# Substitutions in a minibinder against FliS

The target was the flagellar secretion chaperone FliS, from unclassified Eubacteriales.

Target sequence: MATPASYKNYMAQSVASMTPGEQIVLLFRHASAQIAKAIQCIEKKDINGAHNAIVKAKNIYAYLSDSLDLRYEVSENLFSLYEYAQDRLTEANLKKDSAILEQVLKMTRNFGEMWEQTNAAARTSR

Starting binder: MSRERFKGLTKLERYVESLKDFMEYIREAIPIVEKLVEEIGAEELKRLAEFLKKFLKDLDELLEIVKKQVEEEQ

Modelled complex:
Amino acid sequence: MATPASYKNYMAQSVASMTPGEQIVLLFRHASAQIAKAIQCIEKKDINGAHNAIVKAKNIYAYLSDSLDLRYEVSENLFSLYEYAQDRLTEANLKKDSAILEQVLKMTRNFGEMWEQTNAAARTSR
Amino acid sequence: MSRERFKGLTKLERYVESLKDFMEYIREAIPIVEKLVEEIGAEELKRLAEFLKKFLKDLDELLEIVKKQVEEEQ
């Protein structure tokens, strides 16, 4: 059984050794978890919990937007789509609307999967 | 080329156009990846091709949602 100190050192080394692509996937998974948490909070009428989770998801999307290399046209398109997700999260937060959150969750999971599959394919190609 | 065709568009209309562009990028990538699957046979490339098809379908559903938002704005 791993001790807390041993487990903590392993986690720190794992994050420090991630490629930029692995860091992007982790961020999308965190955003997905926060959006899913917001949905659960709304179901429980935990309005403060929902707000905090949505704000965290928005902050992750803002970071991902800032990390895009806008020299490429596909990145400009992704920037717009990440901005759309942030706008939808803002609206969901104002209305406490879990249906909007479900839409963004699906989009967020798809983005995470896209980067994960692209990273995996890049590692196996020449 | 800059986004000259975005001039005069509302924010939501720009989202529609950006989504269409991204979907076309994905659509064009699929046959390229499938050809690589035939030539190389890597399982990761096969999974990527399968995912891209699923993603394109989900993006098409999203496009309909955003288009409806544009109609409601007008």

All structures and outcomes here were predicted by a model rather than measured, and real binding may differ.

## Trial 1: Arg3Ser

Arg3Ser made the binder less likely to bind, by the model, than the starting design, which remained the template (the best design so far). In the binder's opening loop, Arg3 had formed a salt bridge with target Glu76 and a hydrogen bond to target Asn77. Serine, short and uncharged, held no lasting contact.

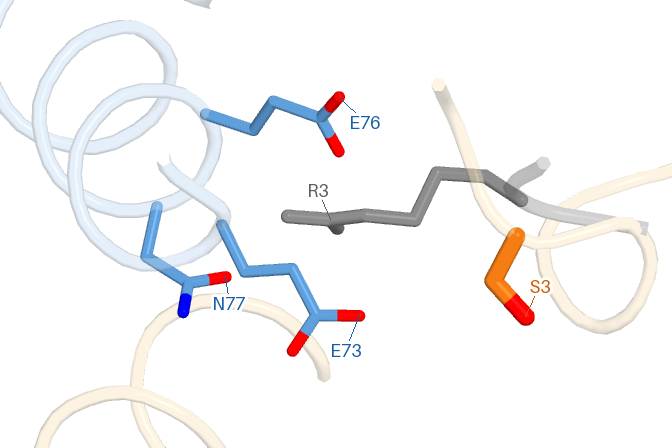
Arg3Ser near target Glu76 and Asn77, with the old side chain gray, the new one orange and target residues blue. These views use one predicted model apiece and draw its polar contacts as dashes; only those that persist from model to model count as bonds in the text.

## Trial 2: Leu62Tyr

With Leu62Tyr, in the binder's second helix, the predicted chance of binding fell, and the template was kept. Both side chains lay against target Met107, and binder Ile65 gained contact with target Gln103. The contacts did not explain the decline, though a bulky ring may fit less comfortably than leucine.

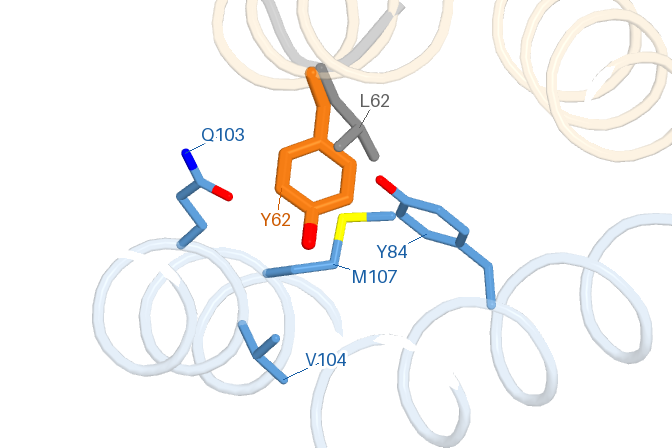
Leu62Tyr among target Tyr84, Gln103 and Met107.

## Trial 3: Phe51Leu

The model rated Phe51Leu far less likely to bind, so it was dropped. From the second helix, the ring had covered target Asn110, Glu113, Met114 and Gln117. Leucine no longer reached Asn110, and binder Glu44 lost target Ala120. This surface probably needed a broad, flat side chain as well as a hydrophobic one.

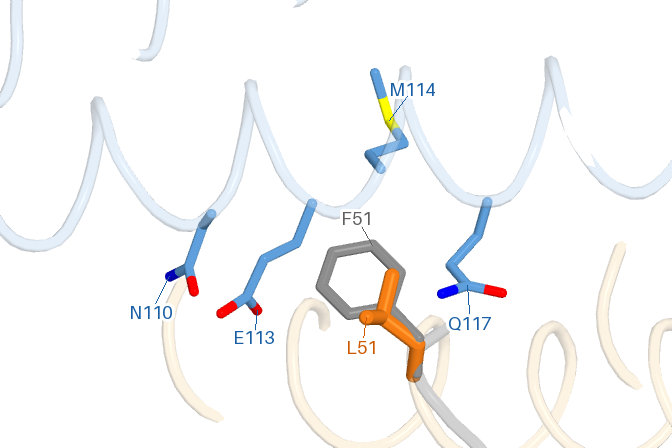
Phe51Leu beside target Asn110, Glu113, Met114 and Gln117.

## Trial 4: Lys11Glu

Lys11Glu, in the first helix, made binding far less likely in the prediction and was discarded. Lysine had formed salt bridges with target Glu83 and Asp87. Glutamate lost them and put a negative charge near Glu83, presumably turning attraction into repulsion.

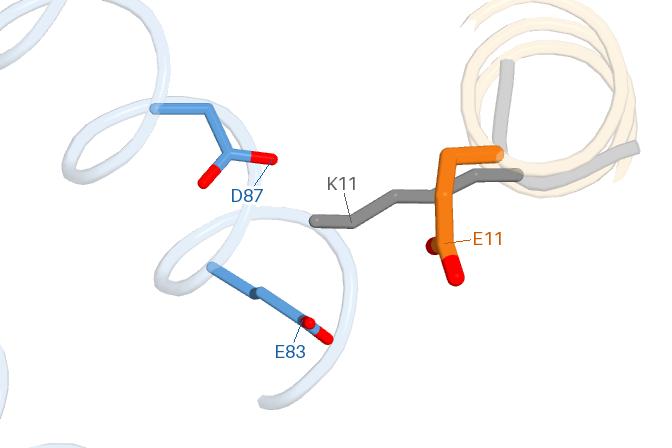
Lys11Glu facing target Glu83 and Asp87.

## Trial 5: Tyr25Asn, Phe51Trp and Phe55Tyr

Together, Tyr25Asn, Phe51Trp and Phe55Tyr left the binder far less likely to bind, by the model, and none was retained. In the first helix, Asn25 traded packing against target Val74 for a hydrogen bond to target Asn77. In the second, Trp51 hydrogen-bonded to target Glu113 but lost Asn110, while Tyr55 lost target Phe111. Binder Lys11 also lost its salt bridge to Glu83. The new hydrogen bonds apparently could not compensate, but no single substitution could be blamed.

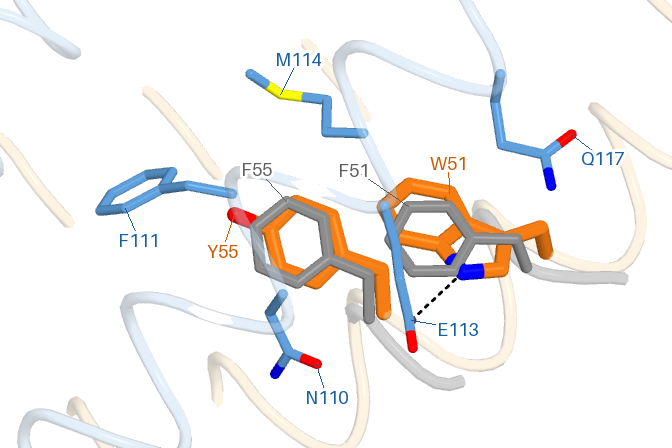
Phe51Trp and Phe55Tyr against target Asn110, Phe111, Glu113 and Met114.

## Trial 6: Ala42Phe

Ala42Phe came out less likely to bind in the model, leaving the template unchanged. In the loop between the binder's helices, alanine had only grazed target Thr124, whereas phenylalanine rested against it. That added contact did not account for the result; a large hydrophobic ring may simply have suited the loop poorly.

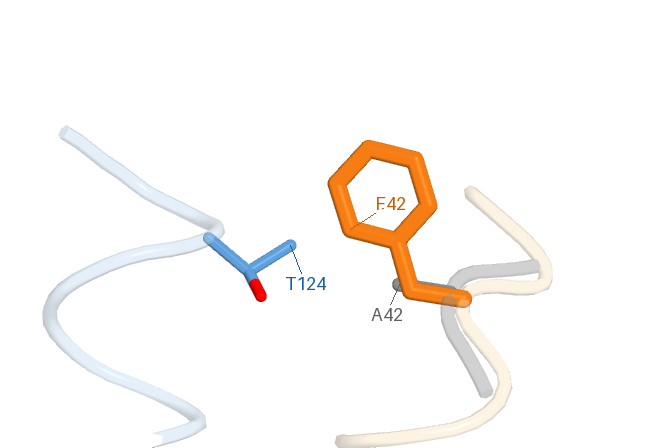
Ala42Phe next to target Thr124.

## Trial 7: Tyr25Phe, Leu36Lys and Gln69Met

Combining Tyr25Phe, Leu36Lys and Gln69Met lowered the modelled likelihood of binding, and the set was rejected. Phe25 kept target Val74 and added Met11 and Ser14. Position 36, in the first helix, had no stable target contact before or after. Near the end of the second helix, Met69 still touched target Tyr84 and reached Arg88, but lacked glutamine's hydrogen bond to Tyr84. The separate effects could not be untangled.

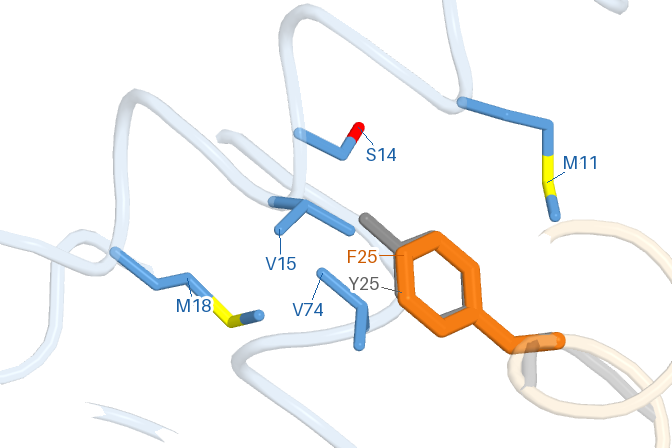
Tyr25Phe near target Met11, Ser14 and Val74, with the old binder laid onto the new pose.

## Trial 8: Leu45Trp

Leu45Trp made the binder more likely to bind, by the model, and this design became the template. Early in the second helix, leucine had scarcely reached target Ala121. Tryptophan lay against it and hydrogen-bonded to target Thr124, while binder Glu44 also gained contact with Ala121. The large indole probably filled space that leucine had left open beside the small alanine.

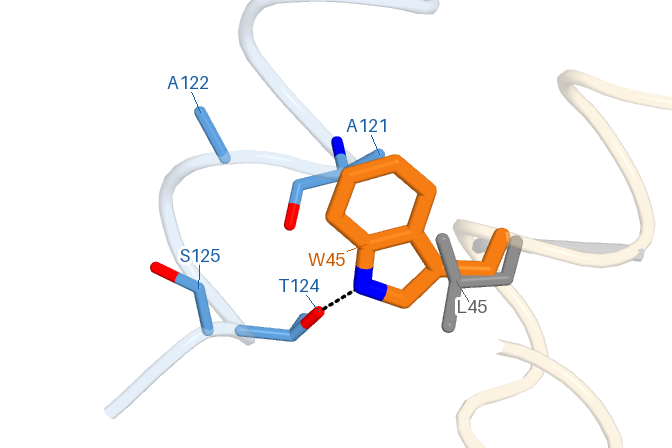
Leu45Trp beside target Ala121 and Thr124.

## Trial 9: Tyr25Phe, Ile40Leu and Val66Ile

The model judged the binder with Tyr25Phe, Ile40Leu and Val66Ile more likely to bind, and all three joined Trp45 in the new template. Phe25 kept target Val74, added packing against Tyr10 and Met11, and made a backbone hydrogen bond with Tyr10. At the end of the first helix, Leu40 met target Pro4, where isoleucine had made no persistent contact. Ile66, in the second helix, touched target Tyr84 as valine had.

Engaging the target's N-terminal region plausibly helped, though the credit belonged to the set. Tyr25Phe had also been part of trial 7, so its value could not be read from either combination.

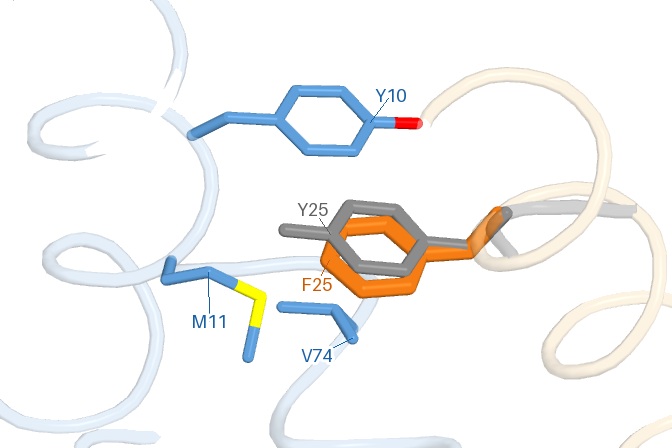
Tyr25Phe near target Tyr10, Met11 and Val74, with the old binder laid onto the new pose.

## Trial 10: Gln69Leu

Gln69Leu left the binder about as likely to bind, by the model, and was not adopted. Glutamine's hydrogen bond and packing with target Tyr84 gave way to leucine's contact with target Arg88, while binder Leu62 picked up Tyr84. The changes may have cancelled, suggesting that this hydrogen bond was replaceable.

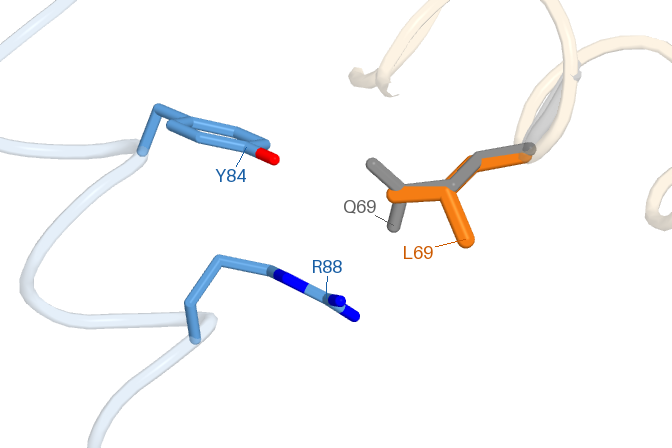
Gln69Leu near target Tyr84 and Arg88.

## Trial 11: Leu19Lys

After Leu19Lys, binding was predicted to be far less likely, and the template stood. Leucine, in the first helix, had nestled against target Leu81. With lysine the model could not place the binder reliably, so no new contacts could be read. Burying a charge against a hydrophobic surface was a plausible cause.

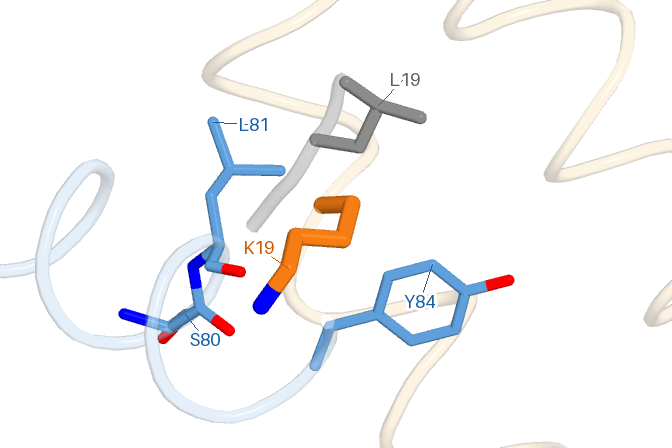
Leu19Lys near target Ser80, Leu81 and Tyr84.

## Trial 12: Leu12Gln, Asp58Phe and Ile65Val

Leu12Gln, Asp58Phe and Ile65Val together made little difference to the predicted chance of binding and were not carried forward. Position 12, in the first helix, only brushed target Tyr84 either way. In the second helix, Phe58 gave up aspartate's salt bridge to target Lys106 and hydrogen bond to Asn110, instead lying across those residues, Met107 and Phe111. Val65 loosened the contact with target Gln103.

Elsewhere, binder Leu48 gained target Ala121 and binder Leu59 gained Phe111, but binder Phe22 lost Met114, and binder Phe51 and Lys54 lost Asn110. New packing seemed roughly to balance the losses.

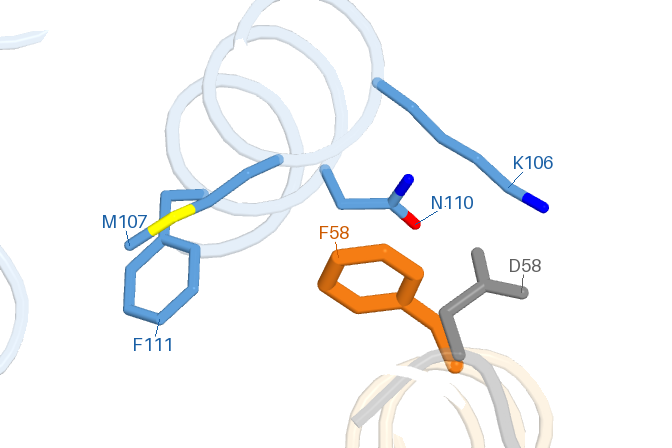
Asp58Phe against target Lys106, Met107, Asn110 and Phe111.

## Trial 13: Tyr15Phe, Leu36Phe and Leu40Ile

A binder carrying Tyr15Phe, Leu36Phe and Leu40Ile, all in the first helix, was far less likely to bind, by the model, and was set aside. Lacking the hydroxyl, Phe15 lost the hydrogen bond to target Asp87, and its ring exchanged Glu83 for Leu81. Binder Leu36 had by now been touching target Thr3 and Pro4, and binder Leu40 touching Pro4; neither replacement held those contacts. Binder Leu62 also lost target Met107, and binder Gln69 lost Tyr84. Such scattered losses could not be assigned to one substitution.

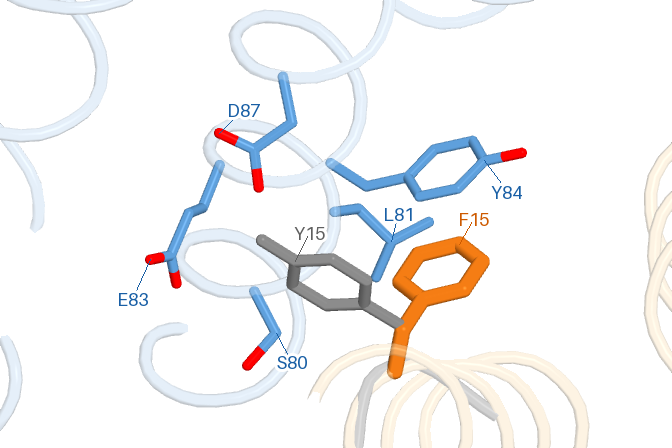
Tyr15Phe among target Ser80, Leu81, Glu83, Tyr84 and Asp87.

## Trial 14: Leu19Tyr, Phe25Tyr and Glu61Ala

The modelled likelihood of binding dropped sharply with Leu19Tyr, Phe25Tyr and Glu61Ala, so the template stayed. Tyr19 kept target Leu81 and reached Met107. Tyr25 retained target Val74 but lost Tyr10 and Met11, and Ala61, in the second helix, gave up the salt bridge to target Lys106. Either loss, or crowding at position 19, might have been responsible.

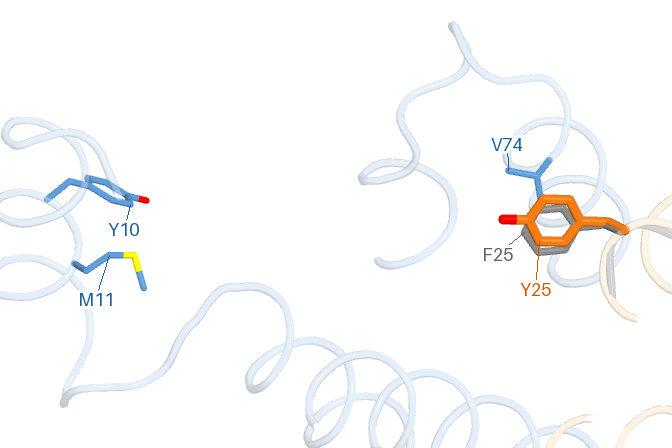
Phe25Tyr beside target Tyr10, Met11 and Val74.

## Trial 15: Phe25Leu

On its own, Phe25Leu was less likely to bind in the prediction and was not kept. Leucine touched target Glu73 and Val74 but lost the packing against Tyr10 and Met11, along with the backbone hydrogen bond. Binder Phe22 gained target Asn77. The longer phenyl side chain appeared better able to span from Val74 to the target's N-terminal helix.

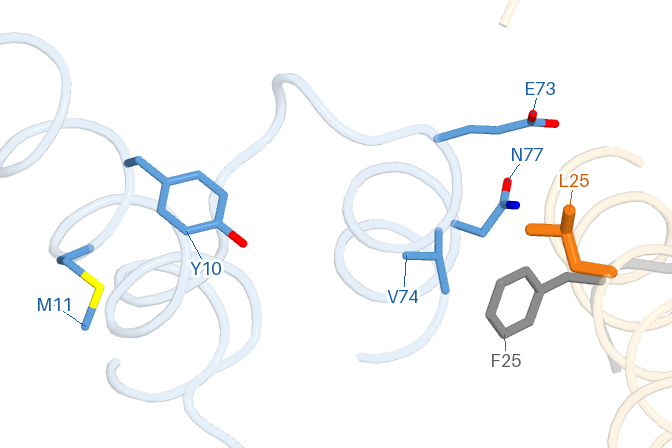
Phe25Leu among target Tyr10, Met11, Glu73 and Val74.

## Trial 16: Phe22Met

By the model, Phe22Met made binding far less likely, and it was rejected. From the first helix, phenylalanine had contacted target Val74, Leu78, Leu81, Phe111 and Met114. Methionine added Asn77 but lost Phe111 and Met114. A slender, flexible chain probably could not fill this hydrophobic site as the ring had.

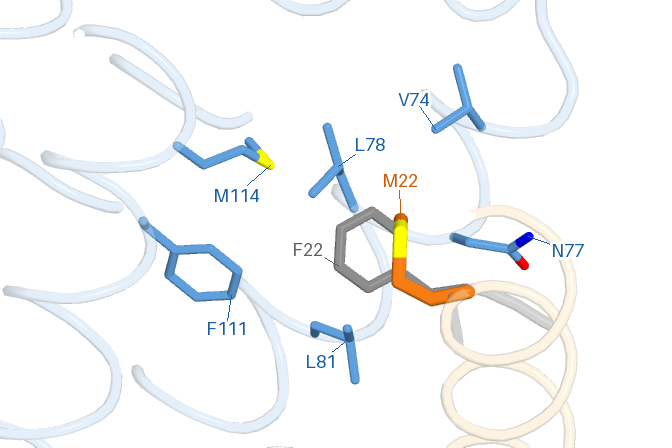
Phe22Met among target Val74, Leu78, Leu81, Phe111 and Met114.

## The best design and what FliS favors

The best design came from trial 9 and carried Tyr25Phe, Ile40Leu, Leu45Trp and Val66Ile. It had a confidently predicted interface and was more likely to bind, by the model, than the starting binder.

Final binder: MSRERFKGLTKLERYVESLKDFMEFIREAIPIVEKLVEELGAEEWKRLAEFLKKFLKDLDELLEIIKKQVEEEQ

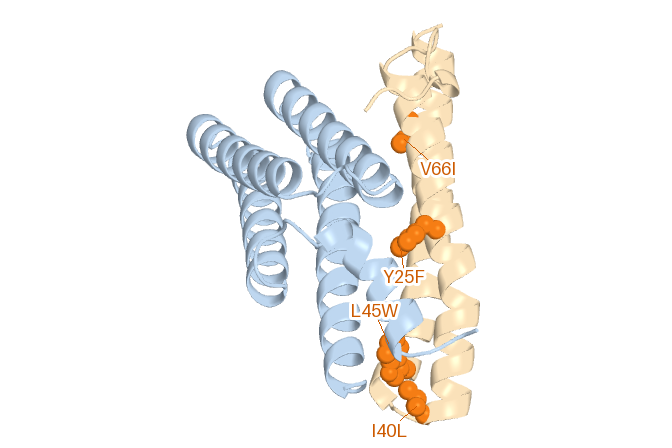
The final complex, with the target pale blue, the binder pale orange and side chains that differ from the start as orange spheres.

The predictions favor a hydrophobic center: binder Phe22 against target Leu78, Leu81, Phe111 and Met114, binder Leu19 against Leu81, and binder Phe51 across Asn110 to Gln117. They also favor reaching the target's N-terminal region, with binder Phe25 at Tyr10 and Met11, and binder Trp45, which in the final structure lay against Pro4 and Tyr7 as well as Ala121. Around this center, they favor positive side chains at binder positions 3 and 11, facing target Glu76 and Asp87.

Support for binder Tyr15, Leu36, Leu40, Phe55 and Glu61 was less direct, since they changed only in combinations. Position 69 tolerated leucine, and position 58 tolerated phenylalanine within one set.

The predictions disfavor replacing the rings at binder positions 22, 25 and 51 with slimmer side chains, placing lysine at 19 or an acid at 11, and adding aromatic bulk at 42 or 62.